Biochemist: The target is an Stf0 family sulfotransferase from Tritonibacter mobilis: MGFTNRSGSNLLAAYLRACPPLAGFGEDLNPSSIRARTRAMNSQSLPDFLRDISARSADKAVVGFKTSFEQLRMLYRNNIPAMYTDGVKLIEIRREDLVAQAISYQIALQTGAWSSRIKTSSHPDPVCDPEALHSIIQGLTAAQTRMDILVERHLVDRLIVRYEDLVLEPDEILQKIGQFLGFDARDWKAERPPLERQANSTNDAFRAAFRRYLRQQAPD

The starting nanobody, numbered sequentially along its chain, is: EVQLQASGGGFVQPGGSLRLSCAASGSTSSLFIVGWFRQAPGKEREFVSAIFLSKSGKSYYADSVKGRFTISRDNSKNTVYLQMNSLRAEDTATYYCAPLDFDSDPDEYDYWGQGTQVTVSS

Here is the predicted structure of the unmutated complex.
């Protein structure tokens, strides 16, 4: 599963973990072996690690994991997908509303609240920085473009999932993913994950401030 | 792939100063934001500061360190610095630097390398 920061990847991973034939997509993966991969650049070390992860879920039809762009690029550089006779598939989640995604990113930068596992020393009221929002949006767009180029270079079998569709129609999205993975998924249902939403009034204020900034900067 | 290495920790008295370094190597062209985090024994990891590596050089600070810590960069050395002034006992922690780029998520990593120890004691 490929993603950009603040795209809803944790929500999608929670839904996928609830599907009986699927395993992985969670925090249970051992990231120390991923770092050993980057140091060694020995293909036997990386293939052995991936086989061990897959073997731990041998009673499942499909095993998945979350990947960064850099990790995915390294897998293809080392010809790792060729090891799997049933093929490797990429599920990429994207948030269509990049402004909302950038606002979420900027709030995390100011509050330090990147996750429930990272404590902030205080609860400051975040302040909109429209110039930084513009830079974040450009960075998110560039990250999506890098993934598109990788997919084209390696003829990657990819399904793009929209975060907005996942929120509104989670059953339909899971059924599409199941069909993409080769299952009869017509009866797949999303289980409600224990995820919390951030405050919407802050996001609205930031969007309004960003719109004012853009109108002052843009010539006709 | 980018690699970040934190260094420059040490022992310092209250009110003292220390400068941490975060050296970047490897594929640095995709590196947009560097963040500093810290963890004291028996406490949760907390955000300290972040900097954009773009020309703007925008920086962010946790309230607990505003006015005392300054994050900066030297693009010629691919290094980010954390200047820590007016240090207090509560700043004692292991300090880590990590990429906050747009195609990775700090939540998905169980460890952030070795870090560098800062100890503030009389």
């Amino acid at each position: 599963m490929g993603f950009t920061n603040r795209s809803g990847s944790n929500l999608l991973a929670a839904y996928l973990r609830a599907c009986p034939p699927l395993a992985g997509f969670g925090e249970d993966l051992n990231p120390s072996s991923i770092r050993a991969r980057t140091r060694a650049m020995n293909s036997q070390s990386l293939p052995d690690f991936l086989r061990d992860i897959s073997a731990r879920s041998a009673d499942k039809a499909v095993v998945g994991f979350k990947t960064s762009f850099e990790q995915l690029r390294m897998l293809y550089r080392n010809n790792i997908p060729a090891m799997y006779t049933d093929g490797v598939k990429l599920i990429e989640i994207r948030r269509e509303d990049l402004v909302a995604q950038a606002i979420s990113y900027q709030i995390a930068l100011q509050t330090g609240a990147w996750s429930s596992r990272i404590k902030t020393s205080s609860h400051p009221d975040p302040v909109c920085d429209p110039e930084a929002l513009h830079s974040i949006i450009q960075g998110l767009t560039a990250a999506q473009t890098r993934m598109d180029i990788l997919v084209e270079r390696h003829l990657v079998d990819r399904l793009i999932v929209r975060y907005e569709d996942l929120v509104l129609e989670p059953d339909e999205i899971l059924q599409k993913i199941g069909q993409f993975l080769g299952f009869d998924a017509r009866d797949w249902k999303a289980e409600r994950p224990p995820l919390e939403r951030q405050a919407n009034s802050t996001n609205d204020a930031f969007r309004a401030a960003f719109r004012r900034y853009l109108r002052q900067q843009a010539p006709d | 792939e980018v690699q970040l290495q934190a260094s420059g920790g040490g022992f310092v008295q209250p009110g003292g100063s220390l400068r941490l370094s975060c050296a970047a190597s490897g594929s640095t062209s995709s590196l947009f934001i560097v963040g500093w985090f810290r963890q004291a024994p028996g406490k949760e990891r907390e955000f300290v500061s972040a900097i954009f590596l773009s020309k703007s050089g925008k920086s962010y600070y946790a309230d607990s360190v505003k006015g005392r810590f300054t994050i900066s960069r030297d693009n010629s050395k691919n290094t980010v610095y954390l200047q820590m002034n007016s240090l207090r006992a509560e700043d004692t922690a292991t300090y880590y630097c990590a990429p906050l780029d747009f195609d990775s998520d700090p939540d998905e990593y169980d460890y952030w390398g070795q870090g560098t120890q800062v100890t503030v004691s009389s």

Structural biologist: Every structure and outcome here reflects a model's prediction of the interface rather than a laboratory measurement.

Biochemist: What do the nanobody mutations F32->L in CDR1, K58->R in CDR2 and F102->P in CDR3 do?

Structural biologist: The starting design has no reliable placement, so the original residues have no assignable contacts. The variant is predicted to be neutral and is equally hard to place. The start remains the parent.

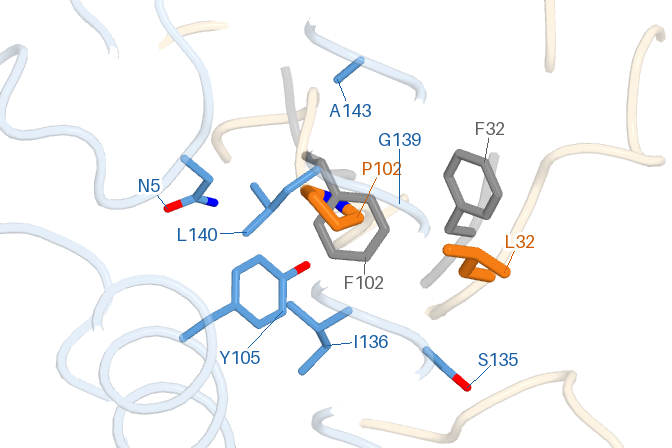
Nanobody F102->P and F32->L near target Y105, I136 and G139, with old side chains gray, new ones orange and target residues blue. Dashes in these pictures mark polar contacts in a single prediction; the discussion ignores those that don't recur across predictions.

Biochemist: And D103->S, S104->I and D110->E, all in CDR3?

Structural biologist: Again the original contacts are unknown. Predicted affinity is about the same, and no credible complex emerges.

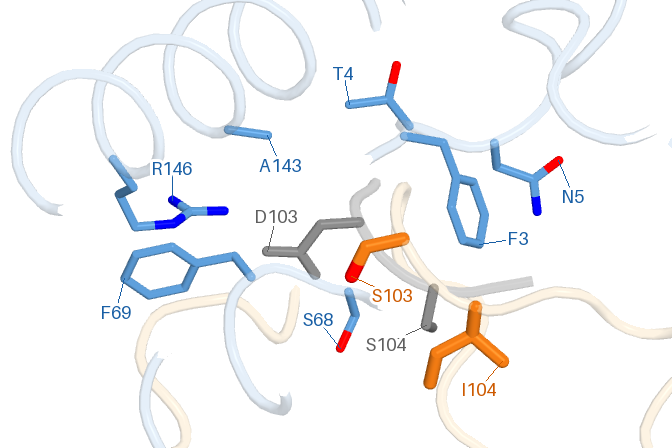
D103->S and S104->I near target N5, S68, F69 and R146.

Biochemist: What about D110->N alone?

Structural biologist: Removing this charge, which has no known partner, is predicted to be neutral. The binding mode stays unresolved, so we learn little about the position.

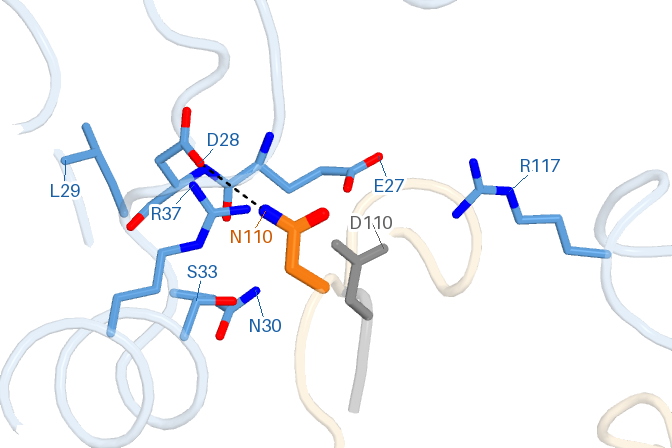
D110->N near target E27, N30 and R117.

Biochemist: Suppose we combine S30->D in CDR1 with D101->T and D107->H in CDR3.

Structural biologist: The old contacts are again undefined. Predicted affinity is higher, and this becomes the parent. A definite pose appears: nanobody D30 forms a salt bridge with target R146, T101 grazes target Y105, and H107 brushes target W114, S115 and I118. The charge pair may help, but no mutation can be credited individually.

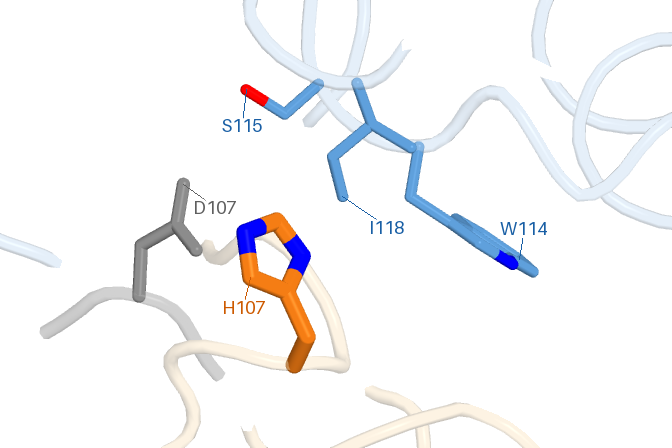
D107->H near target W114, S115 and I118, with the old binder laid onto the new pose.

Biochemist: Next come F102->P and Y109->D in CDR3. What do those aromatics touch?

Structural biologist: F102 rests against target Y105, I136, G139 and L140, with a backbone hydrogen bond to target N5. Y109 skims target P31 and E70. The pair is predicted to be deleterious and is dropped. The pose becomes uncertain, perhaps because two large side chains go with nothing to compensate.

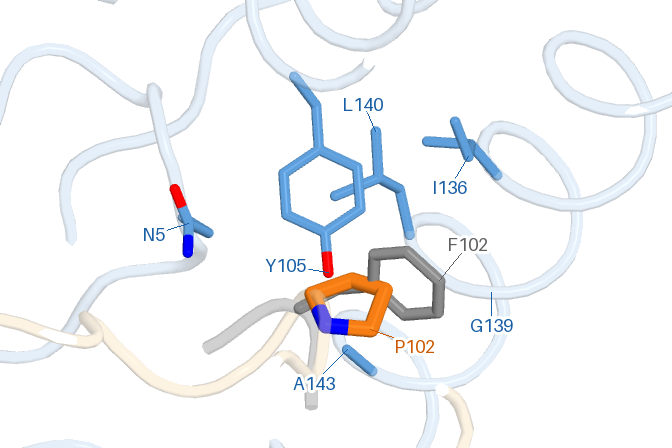
F102->P near target N5, Y105, I136 and L140.

Biochemist: What about F102->P and Y109->D together with S104->E?

Structural biologist: F102 and Y109 start with those same contacts, and S104 has a backbone hydrogen bond with target N5. This combination is predicted to be beneficial and becomes the parent.

The pose shifts. P102 sits against target Y105, G139 and L140, E104 meets target S68 and hydrogen-bonds to F69's backbone, and D109 has a backbone hydrogen bond with target S32. In the framework, R45 pairs backbones with target K119, and F47 reaches target G112 and W114. Nanobody D30 loses its salt bridge, and S56 its hydrogen bond and packing with target E131.

Only S104->E separates this from the previous variant, so it makes the difference in this background, plausibly by anchoring the loop with its longer reach.

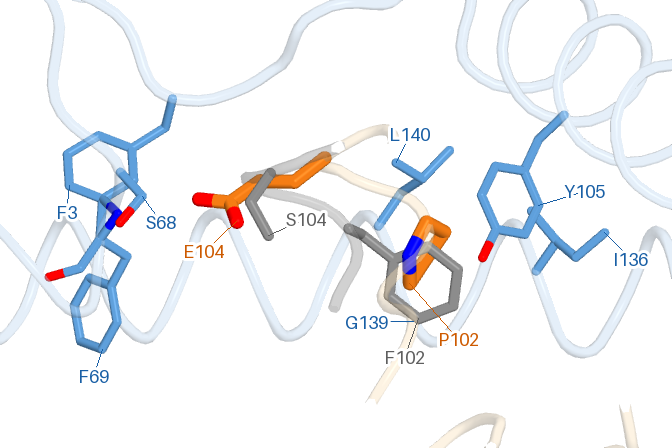
F102->P and S104->E near target S68, F69, Y105 and L140.

Biochemist: How does H107->D, restoring the original aspartate, fare?

Structural biologist: H107 lies against target E27. The reversal leaves predicted affinity essentially unchanged, so histidine stays. The aspartate only grazes target I118, suggesting the histidine contact contributes little in this pose.

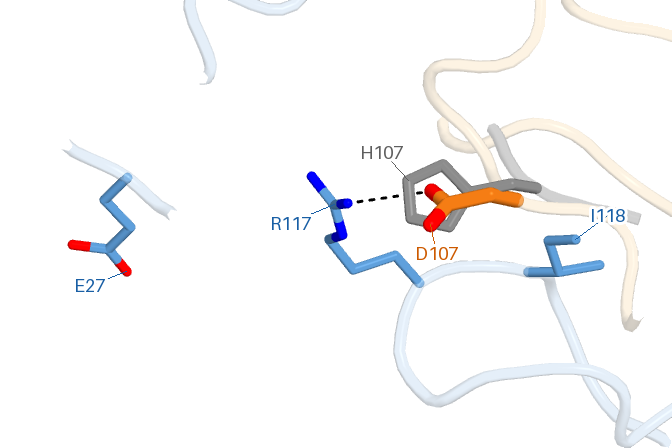
H107->D near target E27, R117 and I118.

Biochemist: And F32->S in CDR1?

Structural biologist: The ring covers target S135, I136 and G139 on a helix. Predicted affinity is far lower, and the parent stands. The model can no longer place the nanobody confidently. Glycine leaves room on a helix surface that a ring can fill, and small, polar serine probably cannot.

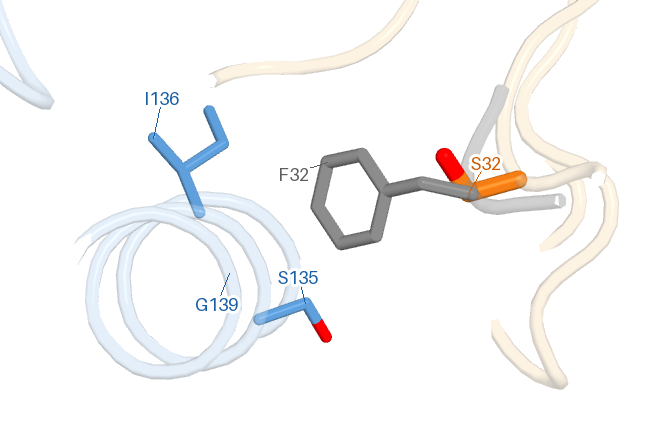
F32->S near target S135, I136 and G139.

Biochemist: What does S56->T do in CDR2?

Structural biologist: The serine makes only glancing contact with target E131. The mutation is predicted to be beneficial and is carried forward. Threonine sits more fully against E131, probably thanks to its extra methyl group, although nanobody E108 loses its salt bridge with target R117.

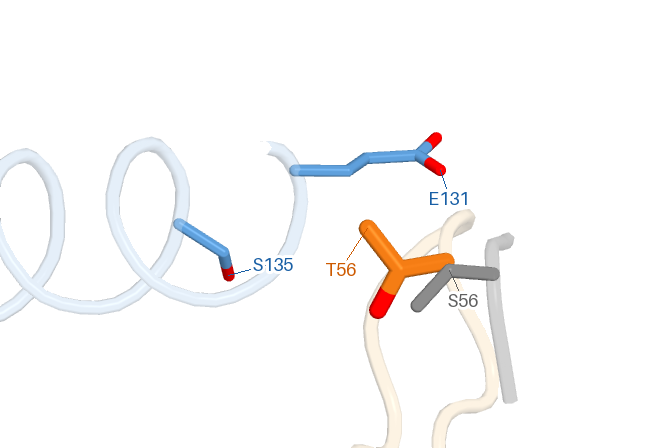
S56->T near target E131 and S135.

Biochemist: And T56->K at the same position?

Structural biologist: It replaces the threonine nestled against target E131. Predicted affinity is lower, so threonine stays. Lysine does form a salt bridge with E131, and the nanobody's E108 bridge returns. However, nanobody S54 loses its hydrogen bond to target S135, K58 its packing with target D129, and D105 its packing with target W114. Accommodating the long side chain seems to cost more than the charge pairs return.

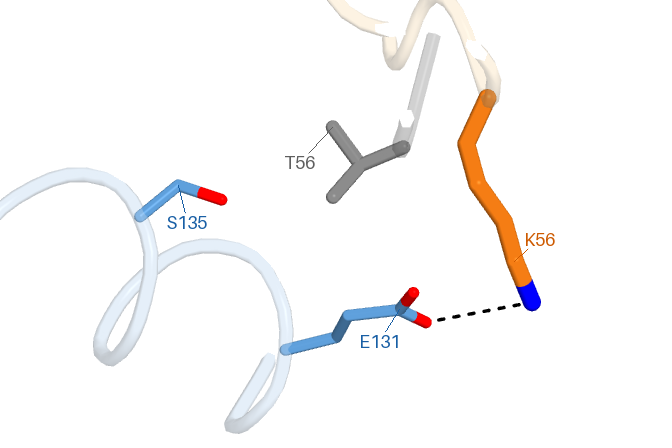
T56->K near target E131 and S135.

Biochemist: Take P102->D, D105->K and D109->I in CDR3.

Structural biologist: P102 contacts target Y105, G139 and L140. D105 touches target N5, R6 and W114, forming a salt bridge with R6 and hydrogen bonds with S115. D109 has its backbone bond to target S32. The set is predicted to be strongly deleterious and is discarded. No dependable pose remains. A carboxylate on a hydrophobic patch and a lysine facing arginine are both plausible causes.

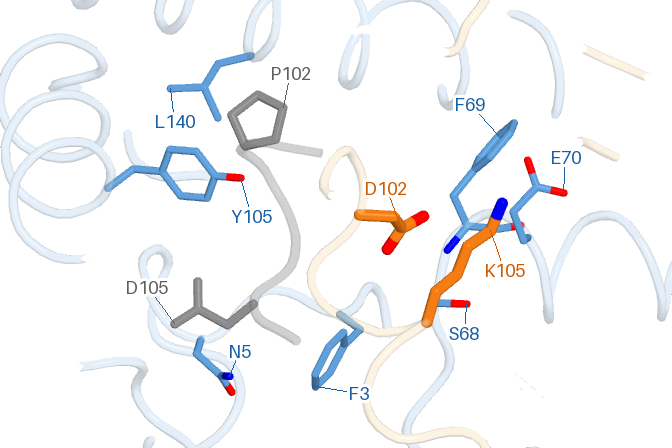
P102->D and D105->K near target N5, F69, Y105 and L140, with the variant laid onto the parent's pose.

Biochemist: How about S54->D in CDR2 with L100->M in CDR3?

Structural biologist: S54 hydrogen-bonds to target S135, while L100 just reaches target Y105 and W114. Predicted affinity rises, making this the parent. D54 keeps the hydrogen bond, and M100 settles against W114. Nanobody P102 adds contact with target I136 and E108 regains its bridge to target R117, while T101 loses a backbone hydrogen bond with target Y105. Flexible methionine may fit the tryptophan better, but the two mutations' effects cannot be separated.

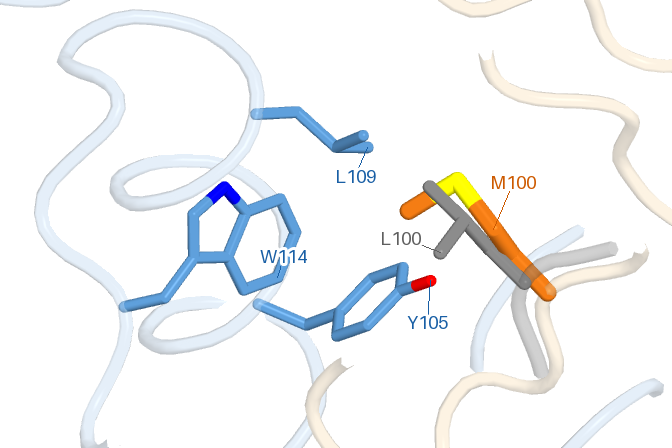
L100->M near target Y105, L109 and W114.

Biochemist: What happens with F32->M, D54->T and H107->G, one in each CDR?

Structural biologist: F32 now rests on target G139, D54 bonds to target S135, and H107 touches target E27. Together the mutations give much lower predicted affinity and are not kept. The placement becomes unreliable. Losing the ring at 32 would fit the serine result, though either other mutation could contribute.

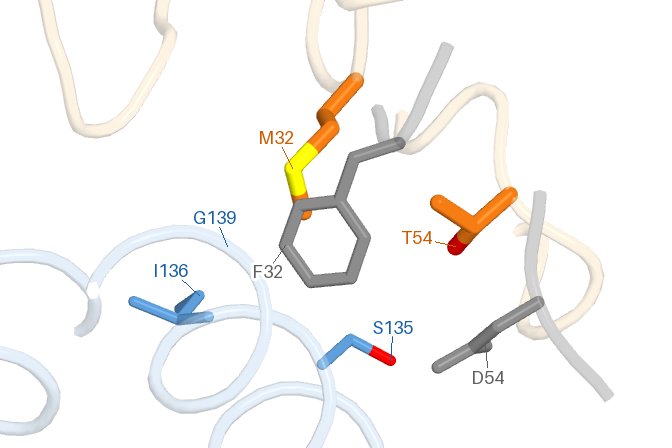
F32->M and D54->T near target S135, I136 and G139.

Biochemist: And Y111->V, at the end of CDR3?

Structural biologist: The tyrosine leans on target P31 and R35. The swap is predicted to be neutral, leaving the parent in place. Valine keeps only the P31 contact, so reaching R35 appears dispensable.

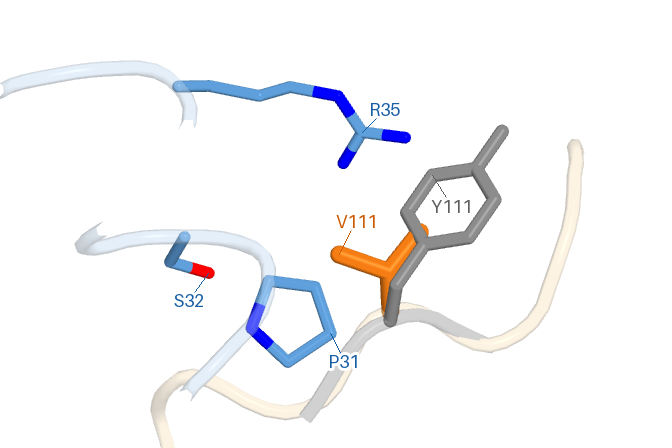
Y111->V near target P31, S32 and R35.

Biochemist: Consider I33->L in CDR1 with P102->S and D109->S.

Structural biologist: I33 touches target Y105, P102 sits among target Y105, I136, G139 and L140, and D109 brushes target N30, P31 and S32. Predicted affinity falls sharply, so the parent is retained. The complex is no longer well defined. Serine may suit the nonpolar patch poorly and loosen the loop, but its effect is not isolated.

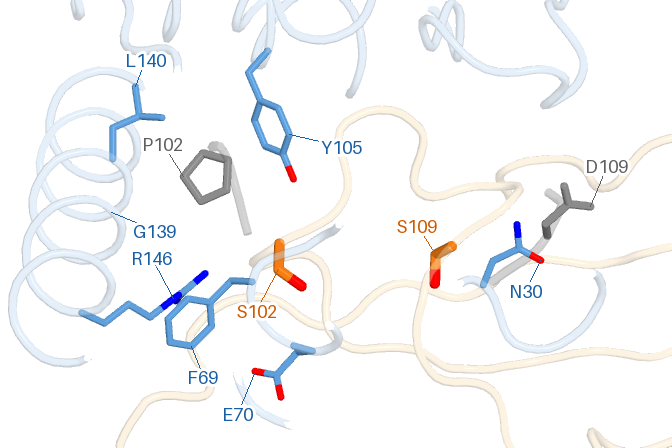
P102->S and D109->S near target N30, Y105 and L140, with the variant laid onto the parent's pose.

Biochemist: What about D103->G in CDR3?

Structural biologist: D103 contacts target A143 and forms a salt bridge with target R146. The predicted effect is neutral, and aspartate stays. Glycine makes a backbone hydrogen bond with target N5, which nanobody D105 now also touches. These contacts may offset the lost bridge.

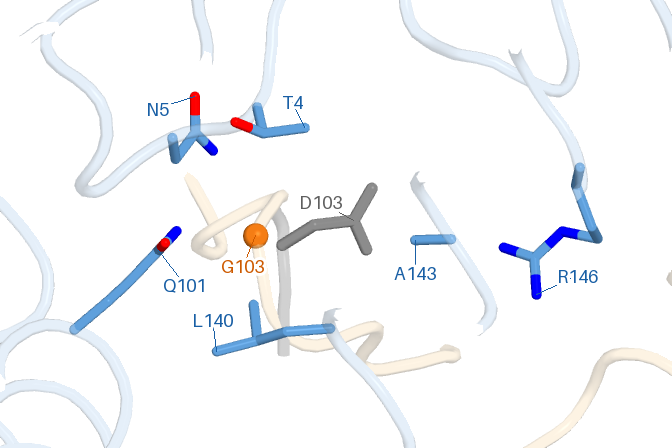
D103->G near target N5, A143 and R146.

Biochemist: And F32->L and Y111->L with F52->R in CDR2?

Structural biologist: F32 covers target G139, Y111 meets target P31 and R35, and F52 lies across target L109, S135 and I136. The variant is predicted to be severely deleterious and is set aside. It has no trustworthy pose. Arginine against nonpolar residues and the missing ring at 32 are likelier causes than the change at 111, where valine is tolerated.

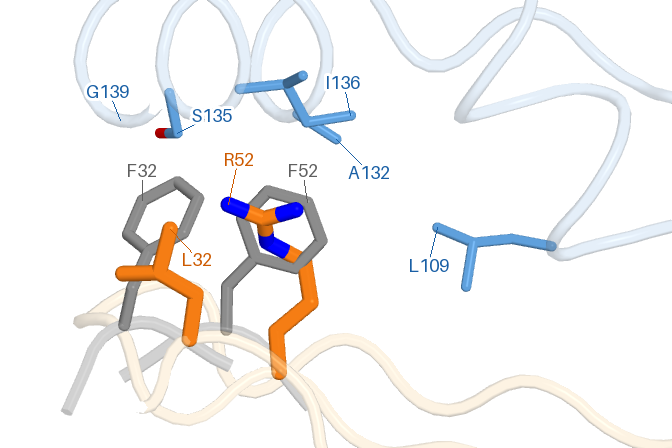
F52->R and F32->L near target L109, S135, I136 and G139.

Biochemist: Which design is best overall?

Structural biologist: The one carrying S30->D, S54->D, S56->T, L100->M, D101->T, F102->P, S104->E, D107->H and Y109->D. Its interface is confidently modelled, and its predicted affinity is far above the start's: EVQLQASGGGFVQPGGSLRLSCAASGSTSDLFIVGWFRQAPGKEREFVSAIFLDKTGKSYYADSVKGRFTISRDNSKNTVYLQMNSLRAEDTATYYCAPMTPDEDPHEDDYWGQGTQVTVSS

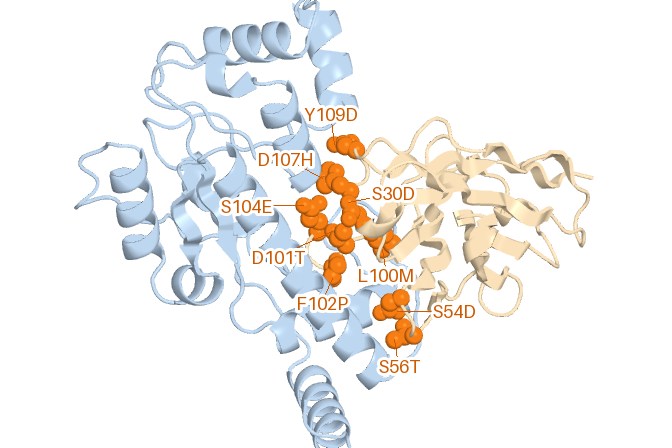
The whole final complex, with the target pale blue, the nanobody pale orange and side chains that differ from the start as orange spheres.

Biochemist: So what does this target want from a binder?

Structural biologist: The predictions favor nonpolar cover for the helical surface formed by target Y105, L109, I136, G139 and L140. Nanobody F32 has the clearest individual support, joined by I33, F52 and P102, the proline being favored in company with E104. Nanobody F47, M100 and P106 surround target W114.

Around that core, they favor glutamate at nanobody 104 reaching target F69's backbone, compact threonine at 56 against target E131, and a hydrogen-bonding side chain at 54 for target S135. Nanobody D105, E108 and K58 pair with target R6, R117 and D129/E131 respectively, though none is tested alone. Nanobody positions 103, 107 and 111 each tolerate a substitution.

The predictions argue against serine at nanobody 32 and lysine at 56. Less certainly, since the evidence comes from combined mutations, they disfavor polar or charged residues at 52 and 102 and a positive charge at 105. An added salt bridge is not expected to help if it disturbs the surrounding fit.